The starting design is a nanobody directed against a bacterial type II toxin of the RelE/ParE family. Residues are numbered sequentially along each chain, not by an antibody scheme.

Target sequence: MKPLRFVGSSLDDLRSMPATVRHALGIELMTVQYGGEPRDFKPMKAVGADAYEIRYRDIHGAFRVIYVARLADAVYVLHAFQKKTQKTPKSDIDLAARRYKSIGE

Starting nanobody: QVQLVESGGGLVQAGDSLRLACAASGISLSDLSIGWFRQAPGKEREYIARIDNIFDIPYYADSVKGRYTISRDNAKNTAYLQMNSLKPEDTANYYCAATTRSLFDSPNVKYDYWGQGTQVTVSS

Here is the predicted structure of the unmutated complex.
Amino acid sequence: MKPLRFVGSSLDDLRSMPATVRHALGIELMTVQYGGEPRDFKPMKAVGADAYEIRYRDIHGAFRVIYVARLADAVYVLHAFQKKTQKTPKSDIDLAARRYKSIGE
Amino acid sequence: QVQLVESGGGLVQAGDSLRLACAASGISLSDLSIGWFRQAPGKEREYIARIDNIFDIPYYADSVKGRYTISRDNAKNTAYLQMNSLKPEDTANYYCAATTRSLFDSPNVKYDYWGQGTQVTVSS
Repeated sequence: MKPLRFVGSSLDDLRSMPATVRHALGIELMTVQYGGEPRDFKPMKAVGADAYEIRYRDIHGAFRVIYVARLADAVYVLHAFQKKTQKTPKSDIDLAARRYKSIGE
Repeated sequence: QVQLVESGGGLVQAGDSLRLACAASGISLSDLSIGWFRQAPGKEREYIARIDNIFDIPYYADSVKGRYTISRDNAKNTAYLQMNSLKPEDTANYYCAATTRSLFDSPNVKYDYWGQGTQVTVSS
């Protein structure tokens, strides 16, 4: 099982979410730690190669976690946020892309 | 001052169940990641279960997976270890441990607080 590493403020952002949302996202991240796939995820090519987005929704809204799992040492959690618009804002994509570059090299 | 006190150990027969409790004082349990460990005579201390303070997700060692369940009751400031289908190989002193640190950075995170232990003996 790979450890999680939280880049930038991503851990604090997760801690600010409702408890049920944190638990559900944690289950999905644990699946990734074991080499499995989240229930609902998509590639995030604009963030970087092998970057993905976990997608979760409940009564609190739509939540996203952008991560990288291909690195041997860890699953890197790049960004966690609540989706407040129909599209993922460019600012969230750009933040995740900056954090992606900080771990790669 | 933080204290952890285990209880619920005893002598049981193979196939029986036991529930251990770990009562915390001096700190809110909701701030703590909780681990359960055991040590049989002449052996190294073994990690068996943990539950983190962020996602509240349980983790289990392979030796106990499917038989043990870790939980917490924040209202009673107490963590629990439910042990089912006990085997003689489960005989050990059982310790609860706690930390305010994240468990996701490493499975080998150091725990800051430890209980005194409670003995579980499983006879054939």

The nanobody sits on two helices and the N-terminal strand of the target. In CDR2, Ile54 lies against the target's Leu11 and Arg15, Phe55 against Phe6, Leu14, Arg22 and Gly26, Ile57 against Gly26, Ile27 and Met30, and Tyr59 against Met1 and Met30. The backbones of Ile54 and Phe55 hydrogen-bond to the target's Arg22 and His23, respectively. In CDR3, Phe104 contacts the target's Leu4 and Gln33 and forms a backbone-to-backbone hydrogen bond with Leu4.

All structures and effects described here come from computational prediction, and real binding may differ. Each step mutates the reference, meaning the best nanobody so far, and is compared with it.

The first step changes isoleucine 57 to valine, and predicted affinity increases. Valine keeps the contacts with the target's Gly26, Ile27 and Met30, while the binder's Tyr59 gains a hydrogen bond to Gln33. The shorter side chain may let the loop settle more comfortably against the helix. This design becomes the reference.

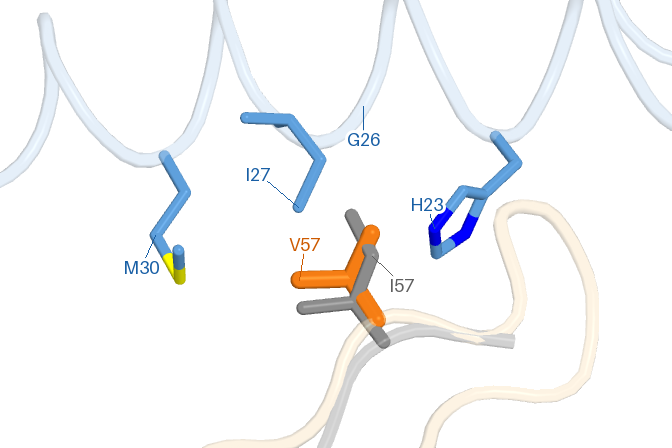
Isoleucine 57 to valine near the target's Gly26, Ile27 and Met30, with the old side chain gray, the new one orange and target residues blue. These views use one predicted model apiece and draw its polar contacts as dashes; the description keeps to bonds found in a majority of the models.

Changing aspartate 31 to lysine, isoleucine 54 to valine and valine 57 to isoleucine decreases predicted affinity. Val54 no longer reaches the target's Arg15, Ile57 misses Met30, and Tyr59 loses Met1 and its bond to Gln33. Position 31 has no stable target contact with either residue. Thinner CDR2 packing is a plausible cause, and the reference stands.

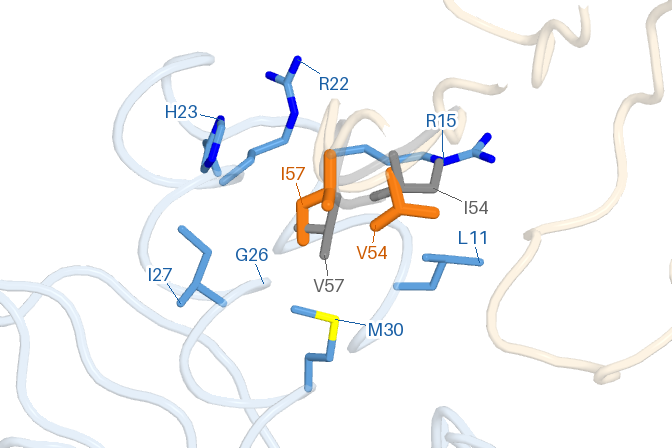
Valine 57 to isoleucine and isoleucine 54 to valine, with the target's Leu11, Arg15, Ile27 and Met30.

With phenylalanine 55 to tyrosine and proline 58 to valine, predicted affinity decreases sharply, and the model cannot place the binder reliably. Phe55 had occupied a largely nonpolar pocket involving the target's Phe6, Leu14 and Leu29, where a hydroxyl may be hard to bury. Pro58 only grazed the target's Met30 but may have shaped the loop.

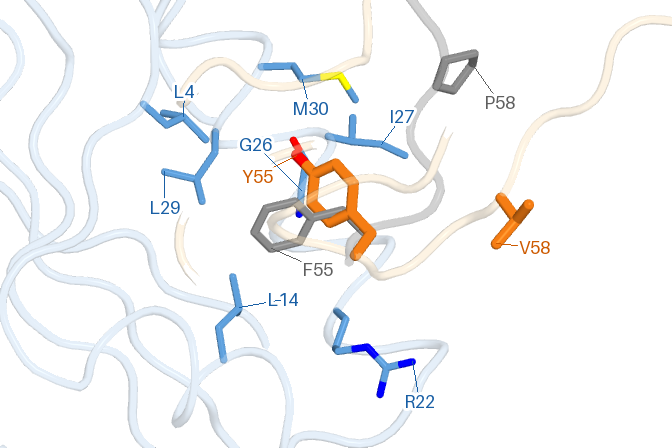
Phenylalanine 55 to tyrosine and proline 58 to valine, with the target's Leu14, Gly26, Leu29 and Met30.

Leucine 103 to histidine, paired with tyrosine 111 to phenylalanine, increases predicted affinity. His103 just brushes the target's Met1, and position 111 still makes no steady contact, so any benefit is probably indirect. In CDR2, Asn53 gains a backbone hydrogen bond to the target's Arg15, Ile54 trades Arg15 for Phe6, and Phe55 reaches Leu4, while the backbone bonds from Phe55 and Asp56 to His23 disappear. Both mutations enter the reference.

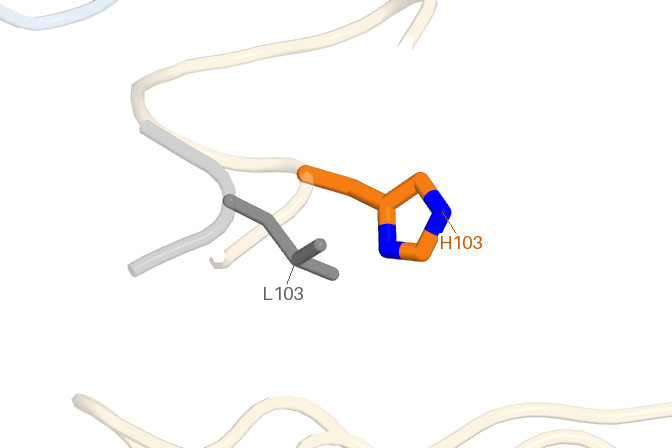
Leucine 103 to histidine, with no target residue near enough to be drawn.

The next step combines isoleucine 54 to leucine, proline 58 to lysine and histidine 103 to serine. Predicted affinity decreases greatly, with no dependable model of the complex. Ile54 had rested on the target's Phe6 and Leu11, whereas the other two positions made only marginal contact. Altered branching at 54 or a loop loosened at 58 could be responsible.

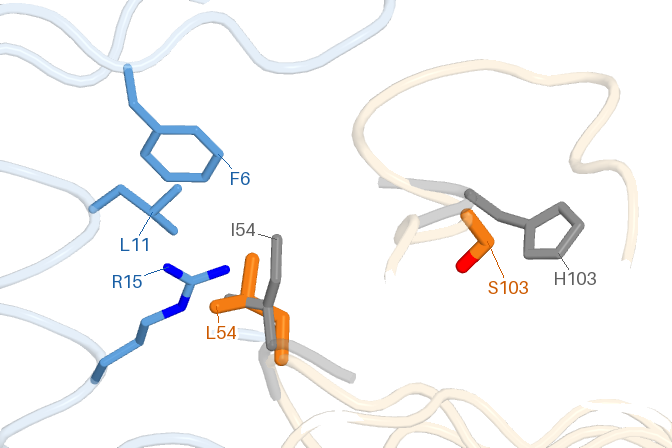
Isoleucine 54 to leucine and histidine 103 to serine, with the target's Phe6, Leu11 and Arg15.

When asparagine 53 to arginine accompanies phenylalanine 55 to tyrosine, predicted affinity decreases steeply and the binder's placement becomes uncertain. Asn53 had bonded through its backbone to the target's Arg15, which could repel a second arginine. Tyrosine may again be too polar for its pocket, though neither step tests it alone.

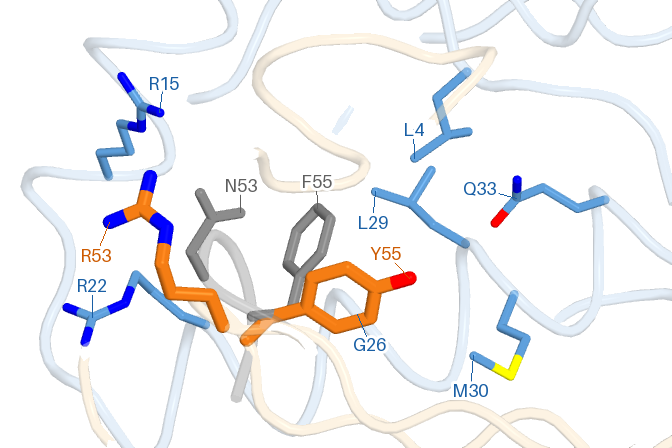
Phenylalanine 55 to tyrosine and asparagine 53 to arginine, with the target's Arg15, Arg22, Gly26 and Leu29.

Aspartate 105 to leucine with proline 107 to methionine gives a large decrease in predicted affinity. The binder shifts, and CDR2 returns to its earlier contacts with the target's Arg15 and His23. Leu105 lies against the target's Leu4, but Met107 only skims Met1, where proline had engaged both Met1 and Pro3. The added hydrophobic surface seems not to compensate for a looser CDR3.

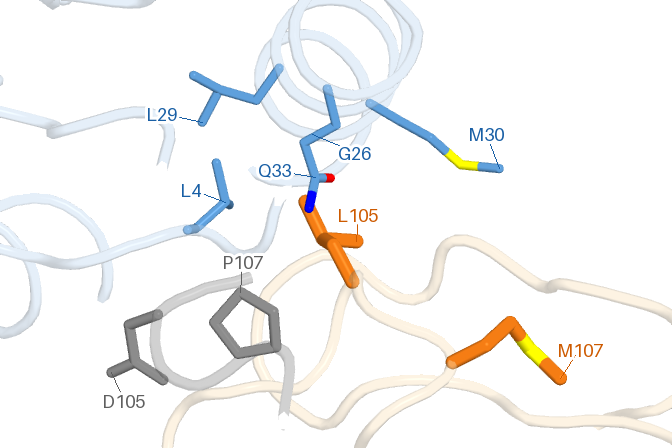
Aspartate 105 to leucine and proline 107 to methionine, with the old binder laid onto the new pose and the target's Leu4, Met30 and Gln33.

After isoleucine 54 to tryptophan, aspartate 56 to asparagine and proline 58 to serine, predicted affinity decreases markedly, and no trustworthy binding geometry emerges. Tryptophan may crowd the target's Phe6 and Leu11, and asparagine removes a negative charge near its Arg22 and His23. Their effects cannot be separated from the loss of the proline.

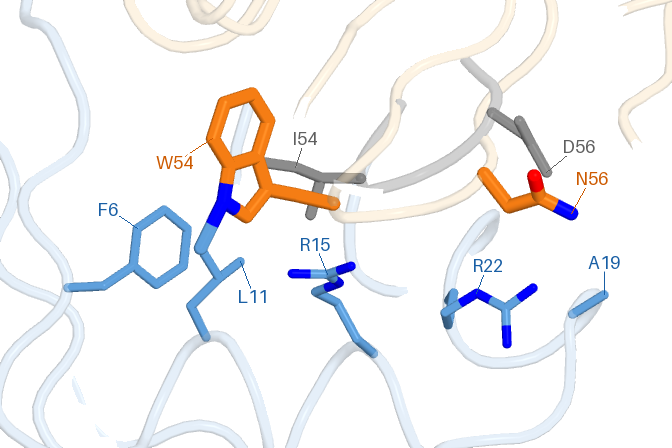
Isoleucine 54 to tryptophan and aspartate 56 to asparagine, with the target's Phe6, Leu11, Arg15 and Arg22.

Aspartate 31 to asparagine, on its own, decreases predicted affinity by a wide margin. Neither side chain holds a steady contact with the target, so the contacts do not explain this result.

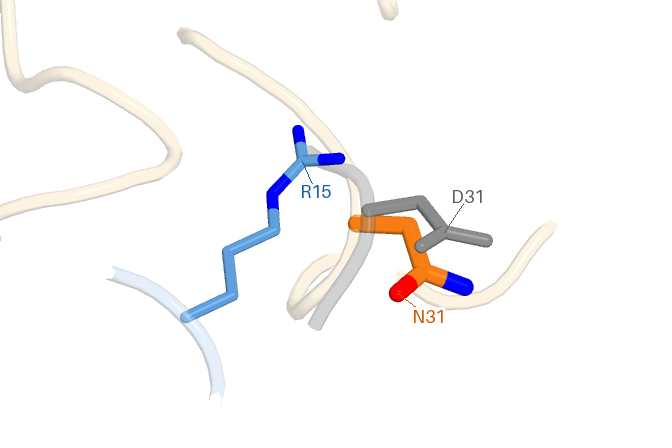
Aspartate 31 to asparagine, with the target's Arg15.

The following step changes leucine 29 to asparagine, serine 102 to aspartate and serine 106 to proline, and predicted affinity increases. Only Pro106 gains a target contact, against Met1, and its ring may also stiffen CDR3, although its contribution is not isolated. The binder shifts, restoring the contact of Ile54 with the target's Arg15 and both backbone bonds to His23. It gives up the links from Asn53 to Arg15, Ile54 to Phe6 and Phe55 to Leu4. All three mutations are carried forward.

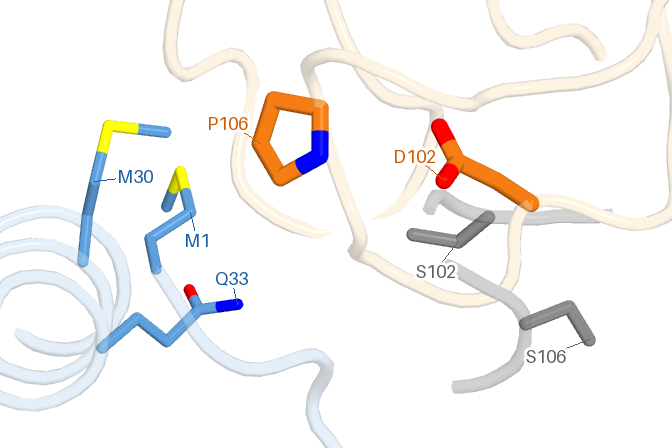
Serine 106 to proline and serine 102 to aspartate, with the old binder laid onto the new pose and the target's Met1, Met30 and Gln33.

Isoleucine 54 to tryptophan together with proline 107 to leucine decreases predicted affinity strongly. Trp54 still meets the target's Leu11 and Arg15 but lacks the backbone bond to Arg22, and Leu107 lets go of Met1. Phe55 loses the target's Leu29 and Phe104 its bond to Leu4, suggesting that both loops are disturbed.

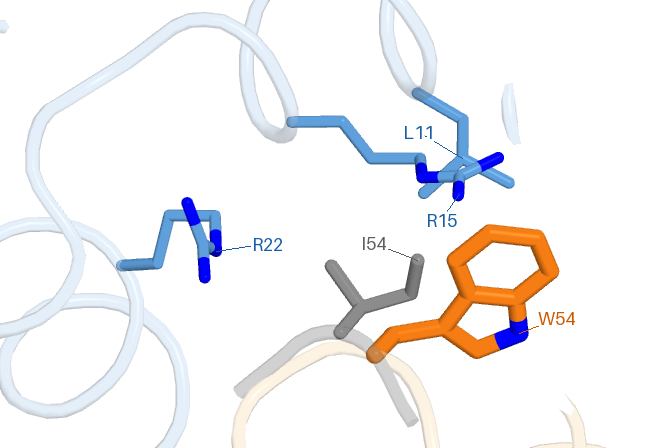
Isoleucine 54 to tryptophan, with the target's Leu11, Arg15 and Arg22.

With valine 57 to isoleucine, proline 106 to valine and valine 109 to isoleucine, predicted affinity decreases. Ile57 keeps valine's contacts, and position 109 has no stable target partner. Val106 only grazes the target's Met1, Pro107 loses it, and Phe104's bond to Leu4 is gone, which points toward poorer seating of CDR3.

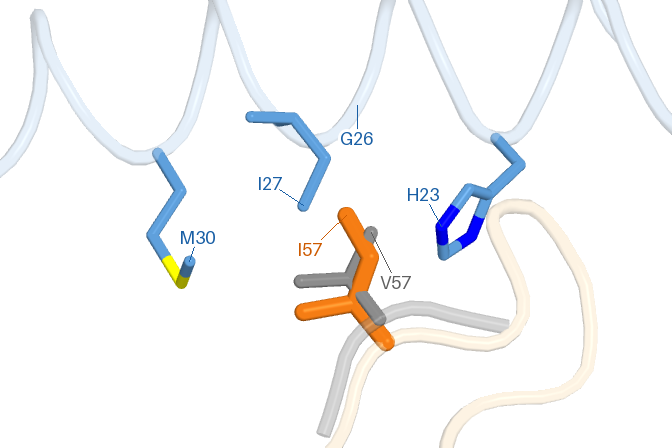
Valine 57 to isoleucine, with the target's His23, Gly26, Ile27 and Met30.

Aspartate 56 to leucine and aspartate 105 to glycine bring a large decrease in predicted affinity. Leu56 retains the backbone bond to the target's His23, but Gly105 has little hold on Pro3, where aspartate had rested. Pro107's contact with Met1 and Phe104's bond to Leu4 are also lost, perhaps because glycine makes the loop too flexible.

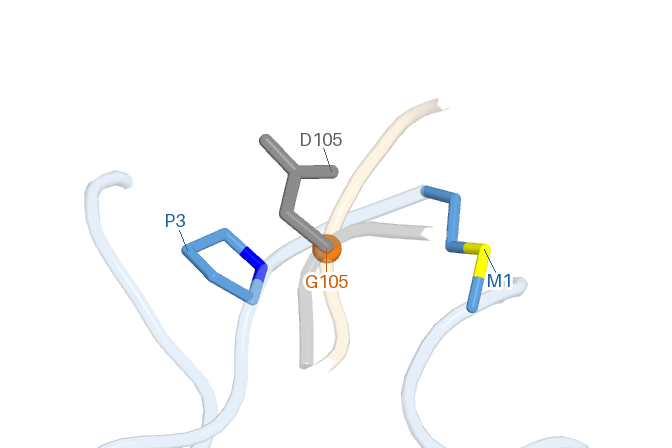
Aspartate 105 to glycine, with the target's Met1 and Pro3.

Changing only aspartate 56 to histidine decreases predicted affinity. The backbone bond to the target's His23 persists, so the contacts give no clear cause. The negative charge, absent from every replacement tried here, may complement the target's nearby Arg22.

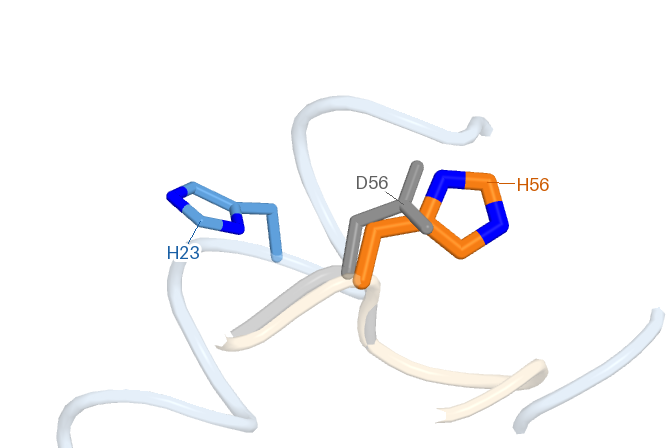
Aspartate 56 to histidine, with the target's His23.

Phenylalanine 55 to tryptophan, also made alone, decreases predicted affinity sharply. Tryptophan keeps the same pocket contacts, but Val57 loses the target's Gly26 and Ile27, and Phe104 its bond to Leu4. The larger ring probably props the neighbouring residues away from the target.

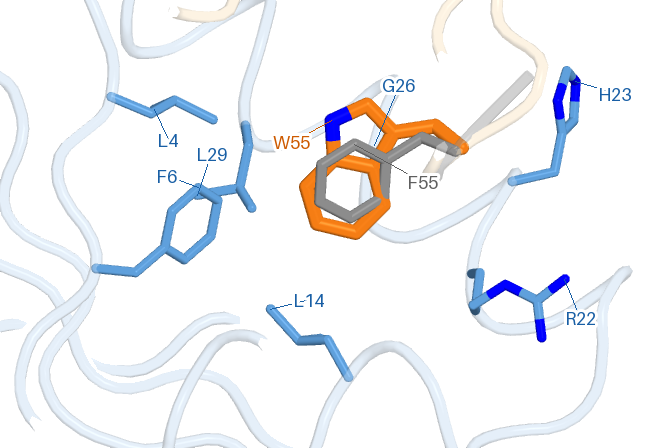
Phenylalanine 55 to tryptophan, with the target's Phe6, Leu14, Arg22, Gly26 and Leu29.

For arginine 50 to leucine, valine 57 to serine and proline 107 to alanine, predicted affinity decreases greatly. Position 50 loses a marginal contact with the target's Met30, and Ala107 no longer reaches Met1. Ser57 only skims Gly26 and Ile27, and is probably too small and polar for that patch. The binder shifts, and Phe104 comes away from the target's Leu4 and Phe6.

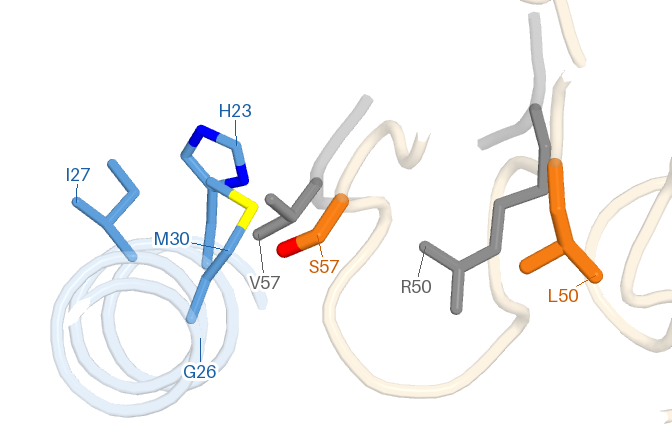
Valine 57 to serine and arginine 50 to leucine, with the target's Gly26, Ile27 and Met30.

Asparagine 53 to aspartate leaves predicted affinity essentially unchanged. Asparagine has no steady target contact in this reference, and aspartate only brushes the target's Arg15, apparently too lightly for the opposite charges to help. The mutation is not kept.

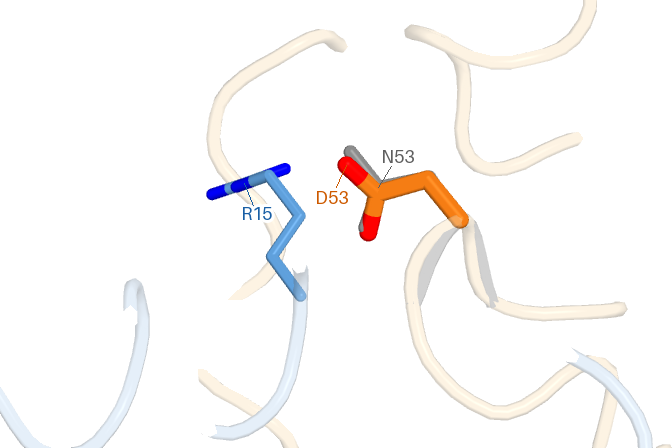
Asparagine 53 to aspartate, with the target's Arg15.

The best design carries Asn29, Val57, Asp102, His103, Pro106 and Phe111. Its predicted affinity increases greatly over the start, and its interface is modelled with confidence.

Final nanobody: QVQLVESGGGLVQAGDSLRLACAASGISNSDLSIGWFRQAPGKEREYIARIDNIFDVPYYADSVKGRYTISRDNAKNTAYLQMNSLKPEDTANYYCAATTRDHFDPPNVKFDYWGQGTQVTVSS

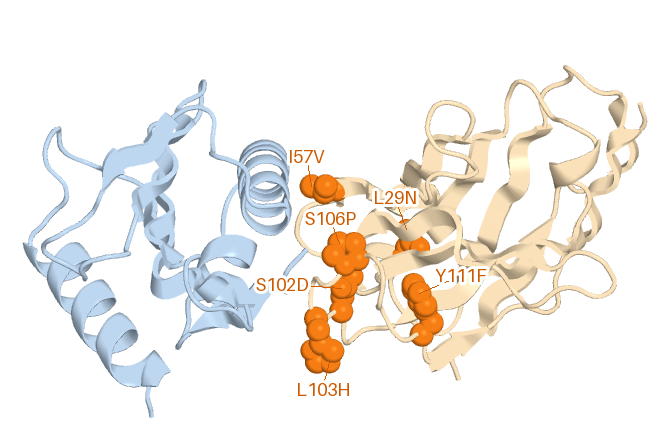
The final complex, with the target pale blue, the binder pale orange and side chains that differ from the start as orange spheres.

Against this target, the predictions favor a closely fitted, mostly nonpolar CDR2. They favor isoleucine at 54 against the target's Leu11 and Arg15, phenylalanine at 55 in the pocket beside Gly26, aspartate at 56 near His23, and a small branched valine at 57 against Ile27 and Met30. In CDR3 they favor Phe104 on the target's Leu4 and Phe6, with its backbone bond to Leu4 intact, followed by Asp105 on Pro3 and prolines at 106 and 107 on Met1.

Single mutations argue against tryptophan at 55, histidine at 56 and asparagine at 31. Combined mutations, which are weaker evidence, argue against tyrosine at 55, serine at 57 and replacing Ile54, Pro58, Asp105 or either of those CDR3 prolines. Overall, the predictions favor preserving the loops' fit and backbone hydrogen bonds over adding bulk.